The target is an SRPBCC family protein from leotiomyceta.

Target sequence: MAVVKVYQYTGTVHAPIGEVWALLSAFGSPKLWIPDCILTTVEGFGIGSTRTIAFGANPNIMIRETLHSFDVPKYSVRLHVDRDDLPGVDSYATFFLKQISRHETEMTWIGESSIPDEEGRANLRVWLERTYSGFERRLNRLLAH

Starting minibinder sequence: SEEKIELILEFQNEHIDLVDDLSEVRVYIRYYLKFLKIIESGKYSIEELKKILEILVEEFRKH

This is the structural model for those sequences.
């Protein structure tokens, strides 16, 4: 099945782009900026390494992310996403940052998936909207000046 | 370069595991930005950057 865009979230973190990047690009950092995360583990190093994120609000959801690309000049990371609640589905998460001003960073997250039916994509879209907006809230709590 | 990316990822992994609470986040950011500037300066070989990484991890561990 083709991987297609399911949802795009654009928000603002009230902090310098370098600070937002330093935190978000740290592969083991989800425990700090994902509100529902109770555990993050990392296996391997570099491109192709994996992180596992356990969500405490629903202990049946484990998300394994593989580092697909890491682009410092573009402030962008792309992850292959394997969700235990979506077996056999290929998903990707990509974020990128853009400087708006000295203390304002635009953060964009793009969710992509191979889910074959519209109902499944619609359900994922709802989850991504809640999840990505939660990143923005937590990052502002951690980093806002 | 691919080698510089791997050094950045190693730096992040070595430091972020040492962040036990949210108060340490800004200290980590300061060390990361310092290392990134050192890499971007173009003044150091990969071997020298590995040594600098080790020094910065040890300094962070002691703070």

All the structures and binding effects described here are computed predictions, and none has been measured.

## Variant 1: N13Q

With N13Q, in the binder's first helix, computed binding goes up. The original asparagine rests against the target's F45. Glutamine carries the same amide one carbon farther out and lightly brushes target residues V42, G44 and F45, while the binder's L9 gains a contact with F45. The longer side chain may suit this patch better, although its own contacts are faint. This variant becomes the working design.

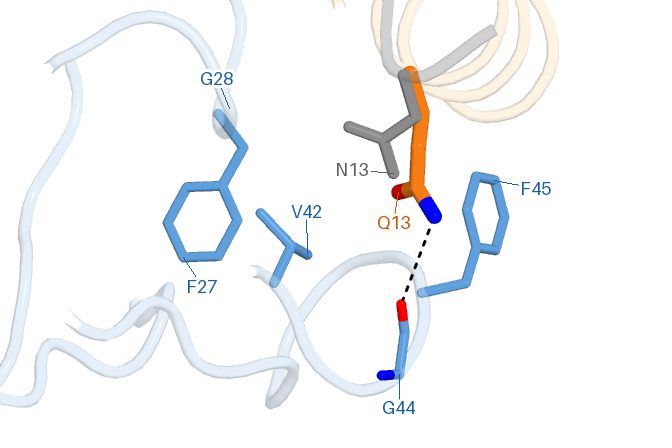
N13Q, with the old side chain in gray, the new one in orange, and target residues F27, G28, V42, G44 and F45 in blue. In every panel, a dashed line is a polar contact in that particular model; the text goes by what most predictions agree on, which may be fewer bonds.

## Variant 2: Q12M

Next door, Q12M sends computed binding down. The binder's Q12 forms a hydrogen bond with the target's S25 and lies against its A26. Methionine touches both and also reaches the target's F70, but it has no amide to make that bond. The added nonpolar contact apparently cannot pay for the lost polar one, so the working design keeps Q12.

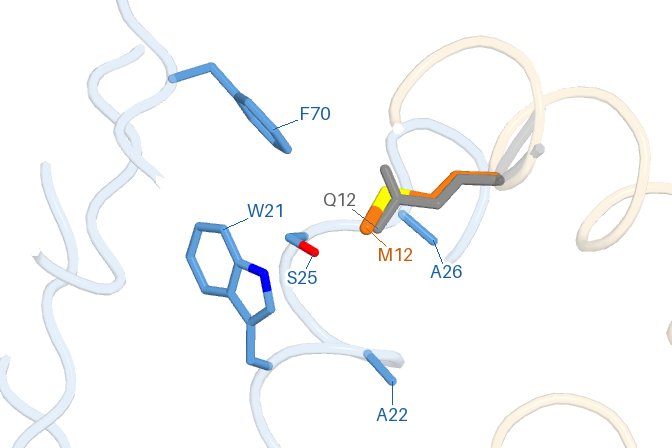
Q12M beside target residues W21, A22, S25, A26 and F70.

## Variant 3: I16S

Farther along helix 1, I16S makes computed binding go down sharply. Isoleucine spans the target's A26, G28, S29 and L32, whereas the small, polar serine reaches only G28.

Other contacts shift too. Binder residues L9, R26 and Y28 lose their packing against the target's F45, L143 and A22, respectively, despite gains around its S25 and A26. A likely reading is that hydrophobic bulk at position 16 both covers the target surface and helps seat the binder. I16 stays.

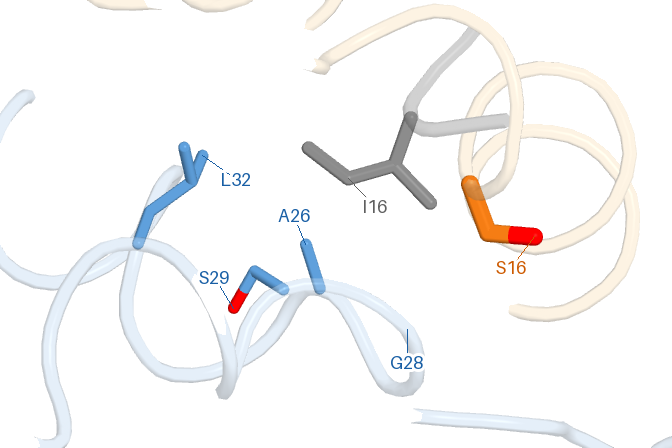
I16S with the target's A26, G28, S29 and L32.

## Variant 4: V19I

V19I adds a carbon to a side chain in the loop between the binder's first two helices, and computed binding goes up. Both residues meet the target's L32, a natural partner for a branched hydrocarbon.

The contact changes lie elsewhere. The binder's Q13 now settles against the target's V42 and hydrogen-bonds to the backbone of its G28, while binder residues L9 and I16 let go of target F45 and L32, respectively. The larger loop residue may help by shifting helix 1 into a position that suits Q13. V19I joins N13Q in the working design.

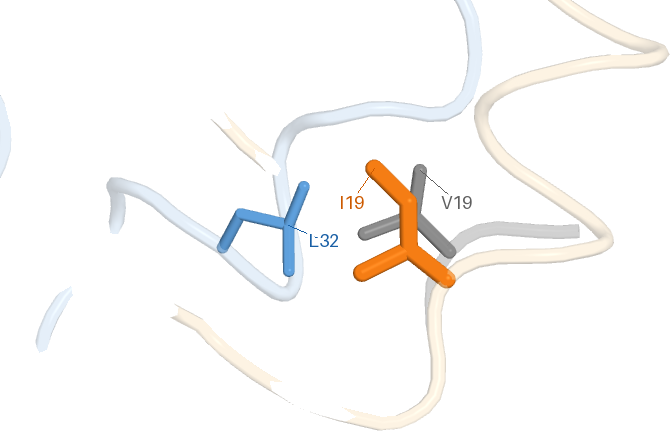
V19I next to the target's L32.

## Variant 5: E2D

Near the start of helix 1, E2D leaves computed binding about the same. Neither glutamate nor the shorter aspartate holds a steady contact with the target, and the negative charge is preserved, so the interface has little to respond to. The working design retains E2.

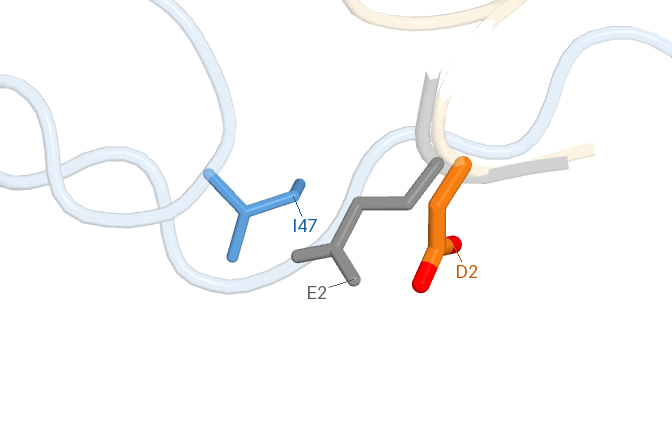
E2D, shown with target residue I47.

## Variant 6: E6Q

Computed binding hardly moves with E6Q, a turn farther along the helix. Glutamate only grazes the target's G46, while the neutral glutamine makes a hydrogen bond to that residue's backbone. A new bond need not be a net gain, and this one may simply replace a bond to water. The substitution is not carried forward.

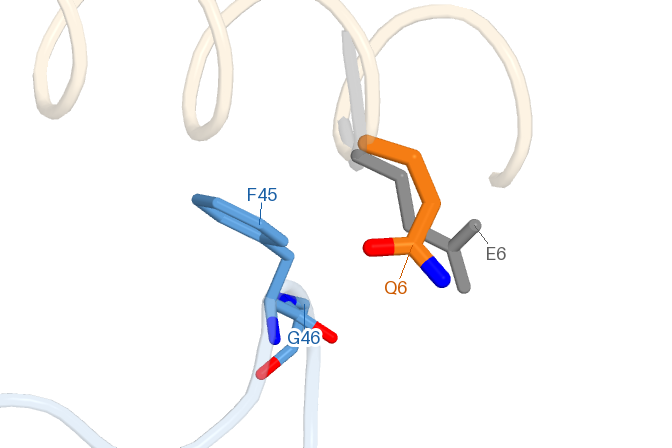
E6Q near the target's F45 and G46.

## Variant 7: Q13N

Q13N restores the starting residue, now in the presence of V19I, and computed binding goes down. Glutamine's hydrogen bond to the target's G28 backbone and its close contact with V42 give way to glancing touches on target residues F27, G28, V42 and F45. Since the two side chains end in the same amide, reach is the probable difference, in agreement with the first variant. Q13 remains.

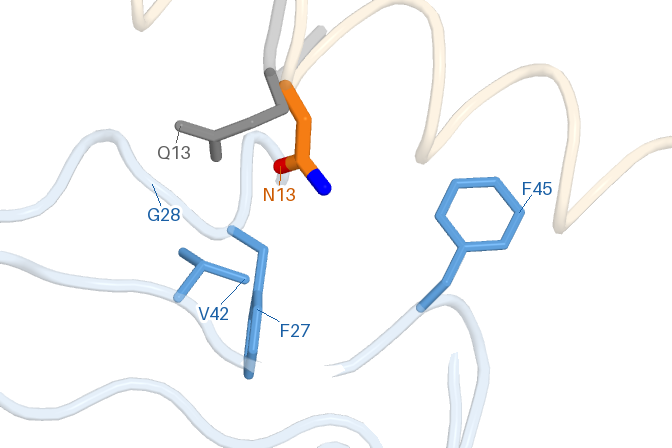
Q13N among target residues F27, G28, V42 and F45.

## Variant 8: L53A

L53A trims a side chain in the binder's third helix, and computed binding goes up. Neither leucine nor alanine has a lasting contact with the target, and the one change at the interface is that the binder's L9 loses touch with the target's L67. The contacts do not explain this gain. L53A enters the working design alongside N13Q + V19I.

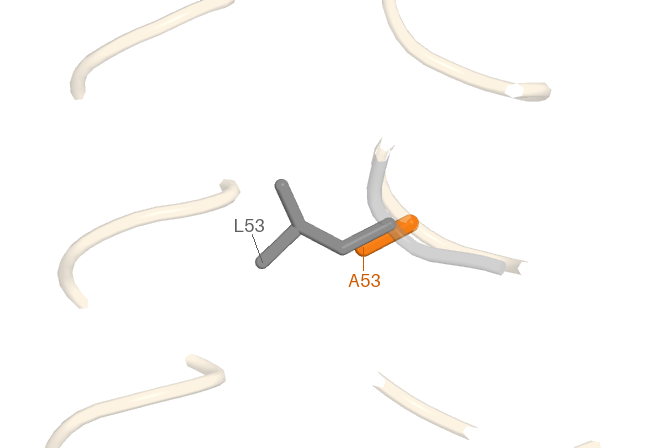
L53A, with no target residue close enough to be drawn.

## Variant 9: I8P

Back in helix 1, I8P drives computed binding far down. Isoleucine leans on the aromatic ring of the target's F70, but with proline the binder can no longer be placed reliably, so its contacts cannot be read. Proline lacks the backbone hydrogen that helical bonding requires, and its ring tends to kink a helix. The damage therefore probably extends beyond one side chain to the shape of helix 1. The working design keeps I8.

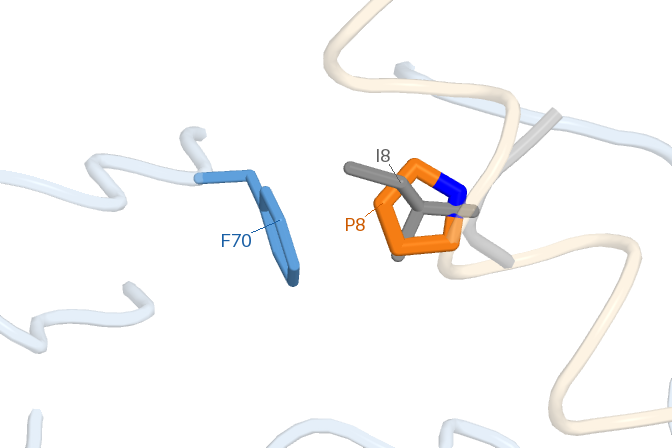
I8P and the target's F70.

## Variant 10: E6K

Reversing a charge in helix 1 with E6K makes no real difference to computed binding. In the working design, glutamate skims the target's F45 and G46, while lysine lays its long side chain against F45. Negative, neutral and positive residues have now fared alike here, which suggests that position 6 contributes little. E6 is left in place.

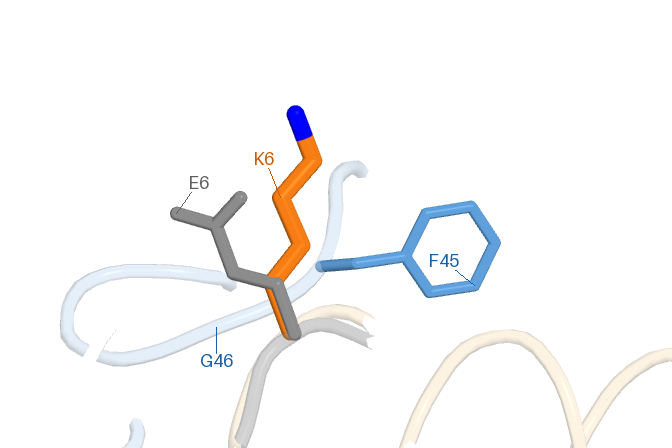
E6K alongside target residues F45 and G46.

## Variant 11: Y28W

Y28W enlarges an aromatic residue in helix 2, and computed binding goes down steeply. Tyrosine sits against the target's A22 and hydrogen-bonds to its backbone. Tryptophan touches the target's A22 and A26 but gives up that bond.

The binder also loses the hydrogen bonds from Q13 to target G28 and from Y32 to target W21, and its I16 slides from target A26 to G28. New contacts from binder L9 and Q12, to the target's L67 and S25 backbone, do not compensate. The bulkier ring seems to push both helices out of their preferred fit, and Y28 stays.

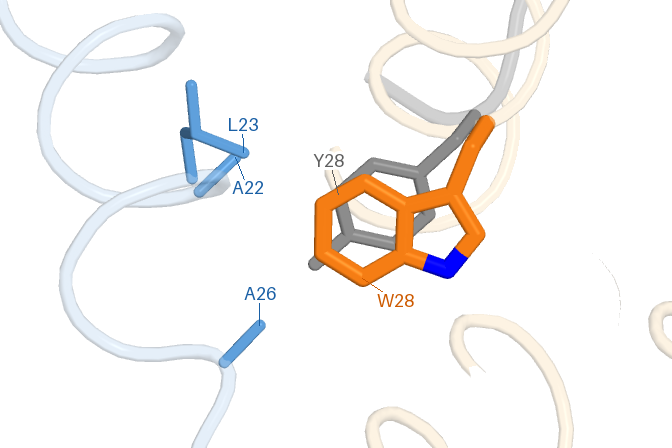
Y28W with the target's A22, L23 and A26.

## Variant 12: I5V

With I5V, early in helix 1, computed binding holds about level. Valine is a carbon smaller than isoleucine but still meets the target's F70, so a modest hydrophobic side chain appears sufficient here. The working design continues with I5.

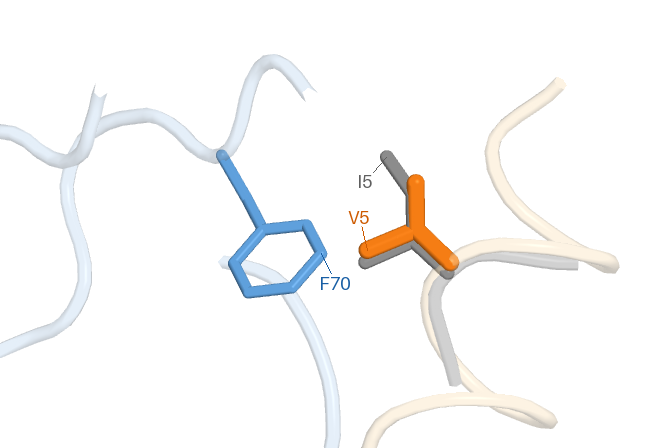
I5V beside target residue F70.

## Variant 13: L9I

L9I swaps a helix 1 leucine for its isomer, and computed binding goes down. Both side chains contact the target's G46 and F70, and the binder's I16 even gains a contact with target G28, so the contacts offer no clear cause. Isoleucine branches closer to the backbone, which might fit this surface or the helix less comfortably. L9 is retained.

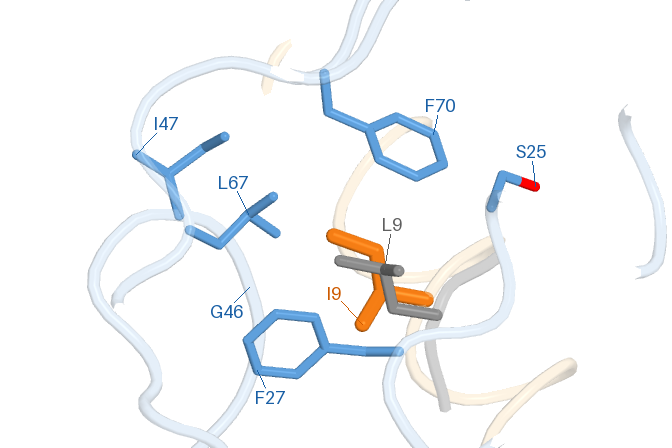
L9I amid the target's S25, F27, G46, I47, L67 and F70.

## Variant 14: L36M

In the later part of helix 2, L36M makes computed binding go up. Leucine has no consistent contact with the target, whereas the longer, more flexible methionine just reaches the target's V72. That may extend the hydrophobic edge of the interface, though so light a touch is only a tentative explanation. L36M is added to the working design.

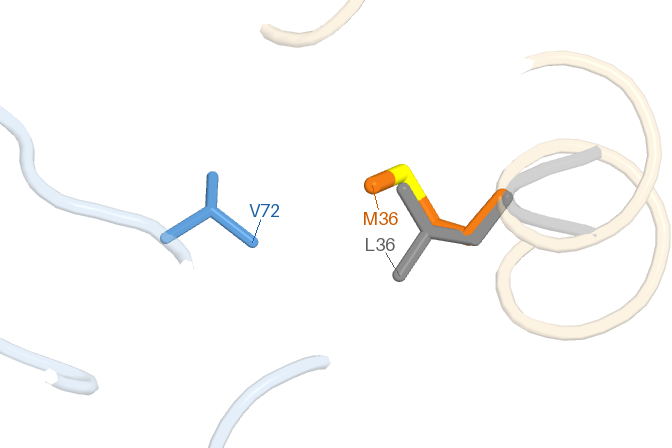
L36M and the target's V72.

## Variant 15: L22Q

At the start of helix 2, L22Q leaves computed binding essentially unchanged. Leucine lies against the target's L142, and glutamine keeps that contact despite its polar tip. Its methylene groups may supply all the nonpolar surface this spot needs. The working design stays with L22.

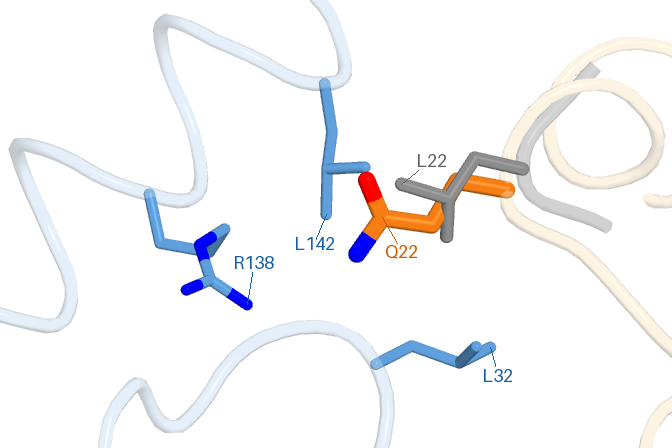
L22Q near target residues L32, R138 and L142.

## Variant 16: I29V

Shortening a side chain in the middle of helix 2 with I29V has little effect on computed binding. Valine meets the target's E19 and A22 just as isoleucine does, so the extra carbon seems dispensable. The substitution is not adopted.

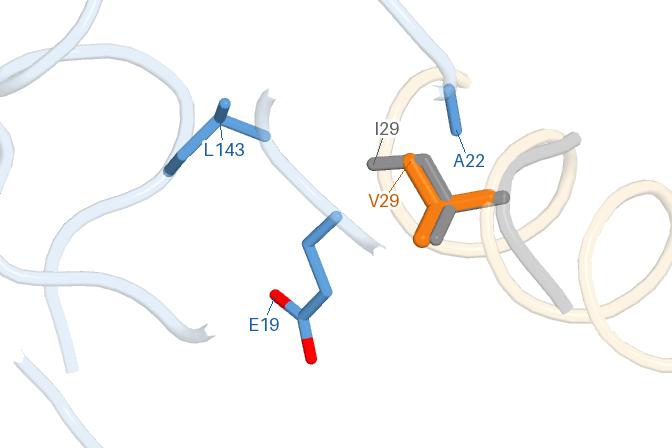
I29V with target residues E19, A22 and L143.

## Variant 17: R26Q

R26Q removes a positive charge from helix 2, and computed binding stays about where it was. Arginine forms a salt bridge with the target's E19, hydrogen-bonds to the backbone of its L143 and A144, and rests against L143. Glutamine trades all this for a hydrogen bond to the backbone of target L142.

Arginine's network may be worth less than it looks, because pinning down a flexible, charged side chain and drawing it out of water both have a cost. The working design keeps R26.

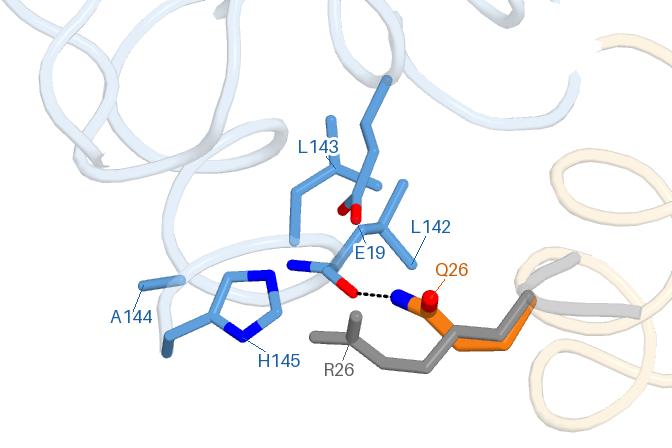
R26Q beside the target's E19, L142, L143, A144 and H145.

## The final design

The best design overall carries N13Q + V19I + L36M + L53A. Its computed binding is far above that of the starting minibinder, and its interface is predicted with confidence.

Final sequence: SEEKIELILEFQQEHIDLIDDLSEVRVYIRYYLKFMKIIESGKYSIEELKKIAEILVEEFRKH

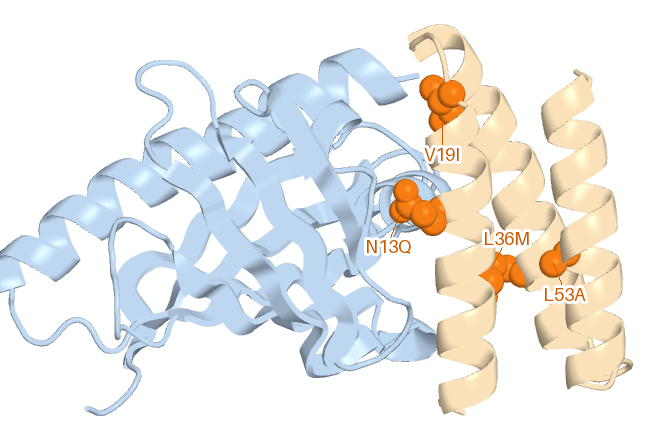
The whole final complex, with the target in pale blue, the binder in pale orange, and the side chains that differ from the start as orange spheres.

## What this target wants from a binder

The predictions favor two helices that present hydrophobic side chains interspersed with well-placed hydrogen bonds. On helix 1, binder residues I5, I8 and L9 gather around the target's F70, and I16 covers its A26 and S29. Valine suffices at position 5, but position 9 prefers leucine to isoleucine, and position 16 appears to need nonpolar bulk. Glutamine is favored at both 12 and 13, where it bonds to the target's S25 and G28 backbone, respectively. In the loop, isoleucine at 19 does better than valine against the target's L32.

On helix 2, tyrosine is favored at 28, where it bonds to the target's A22 backbone. The binder's V25, Y32 and L33 contact the same target helix, though no substitution tests them. Methionine is preferred to leucine at 36, near the target's V72. So is alanine at 53 in helix 3, for reasons the interface does not reveal. Binder positions 2, 6, 22, 26 and 29 accept the alternatives tried with little predicted effect.

The changes to avoid most, going by computed binding, are proline at 8, a small polar residue at 16 and tryptophan at 28. Methionine at 12 and asparagine at 13 also do worse, which suggests preserving the hydrogen bonds at the center of this interface even when a replacement touches more of the target.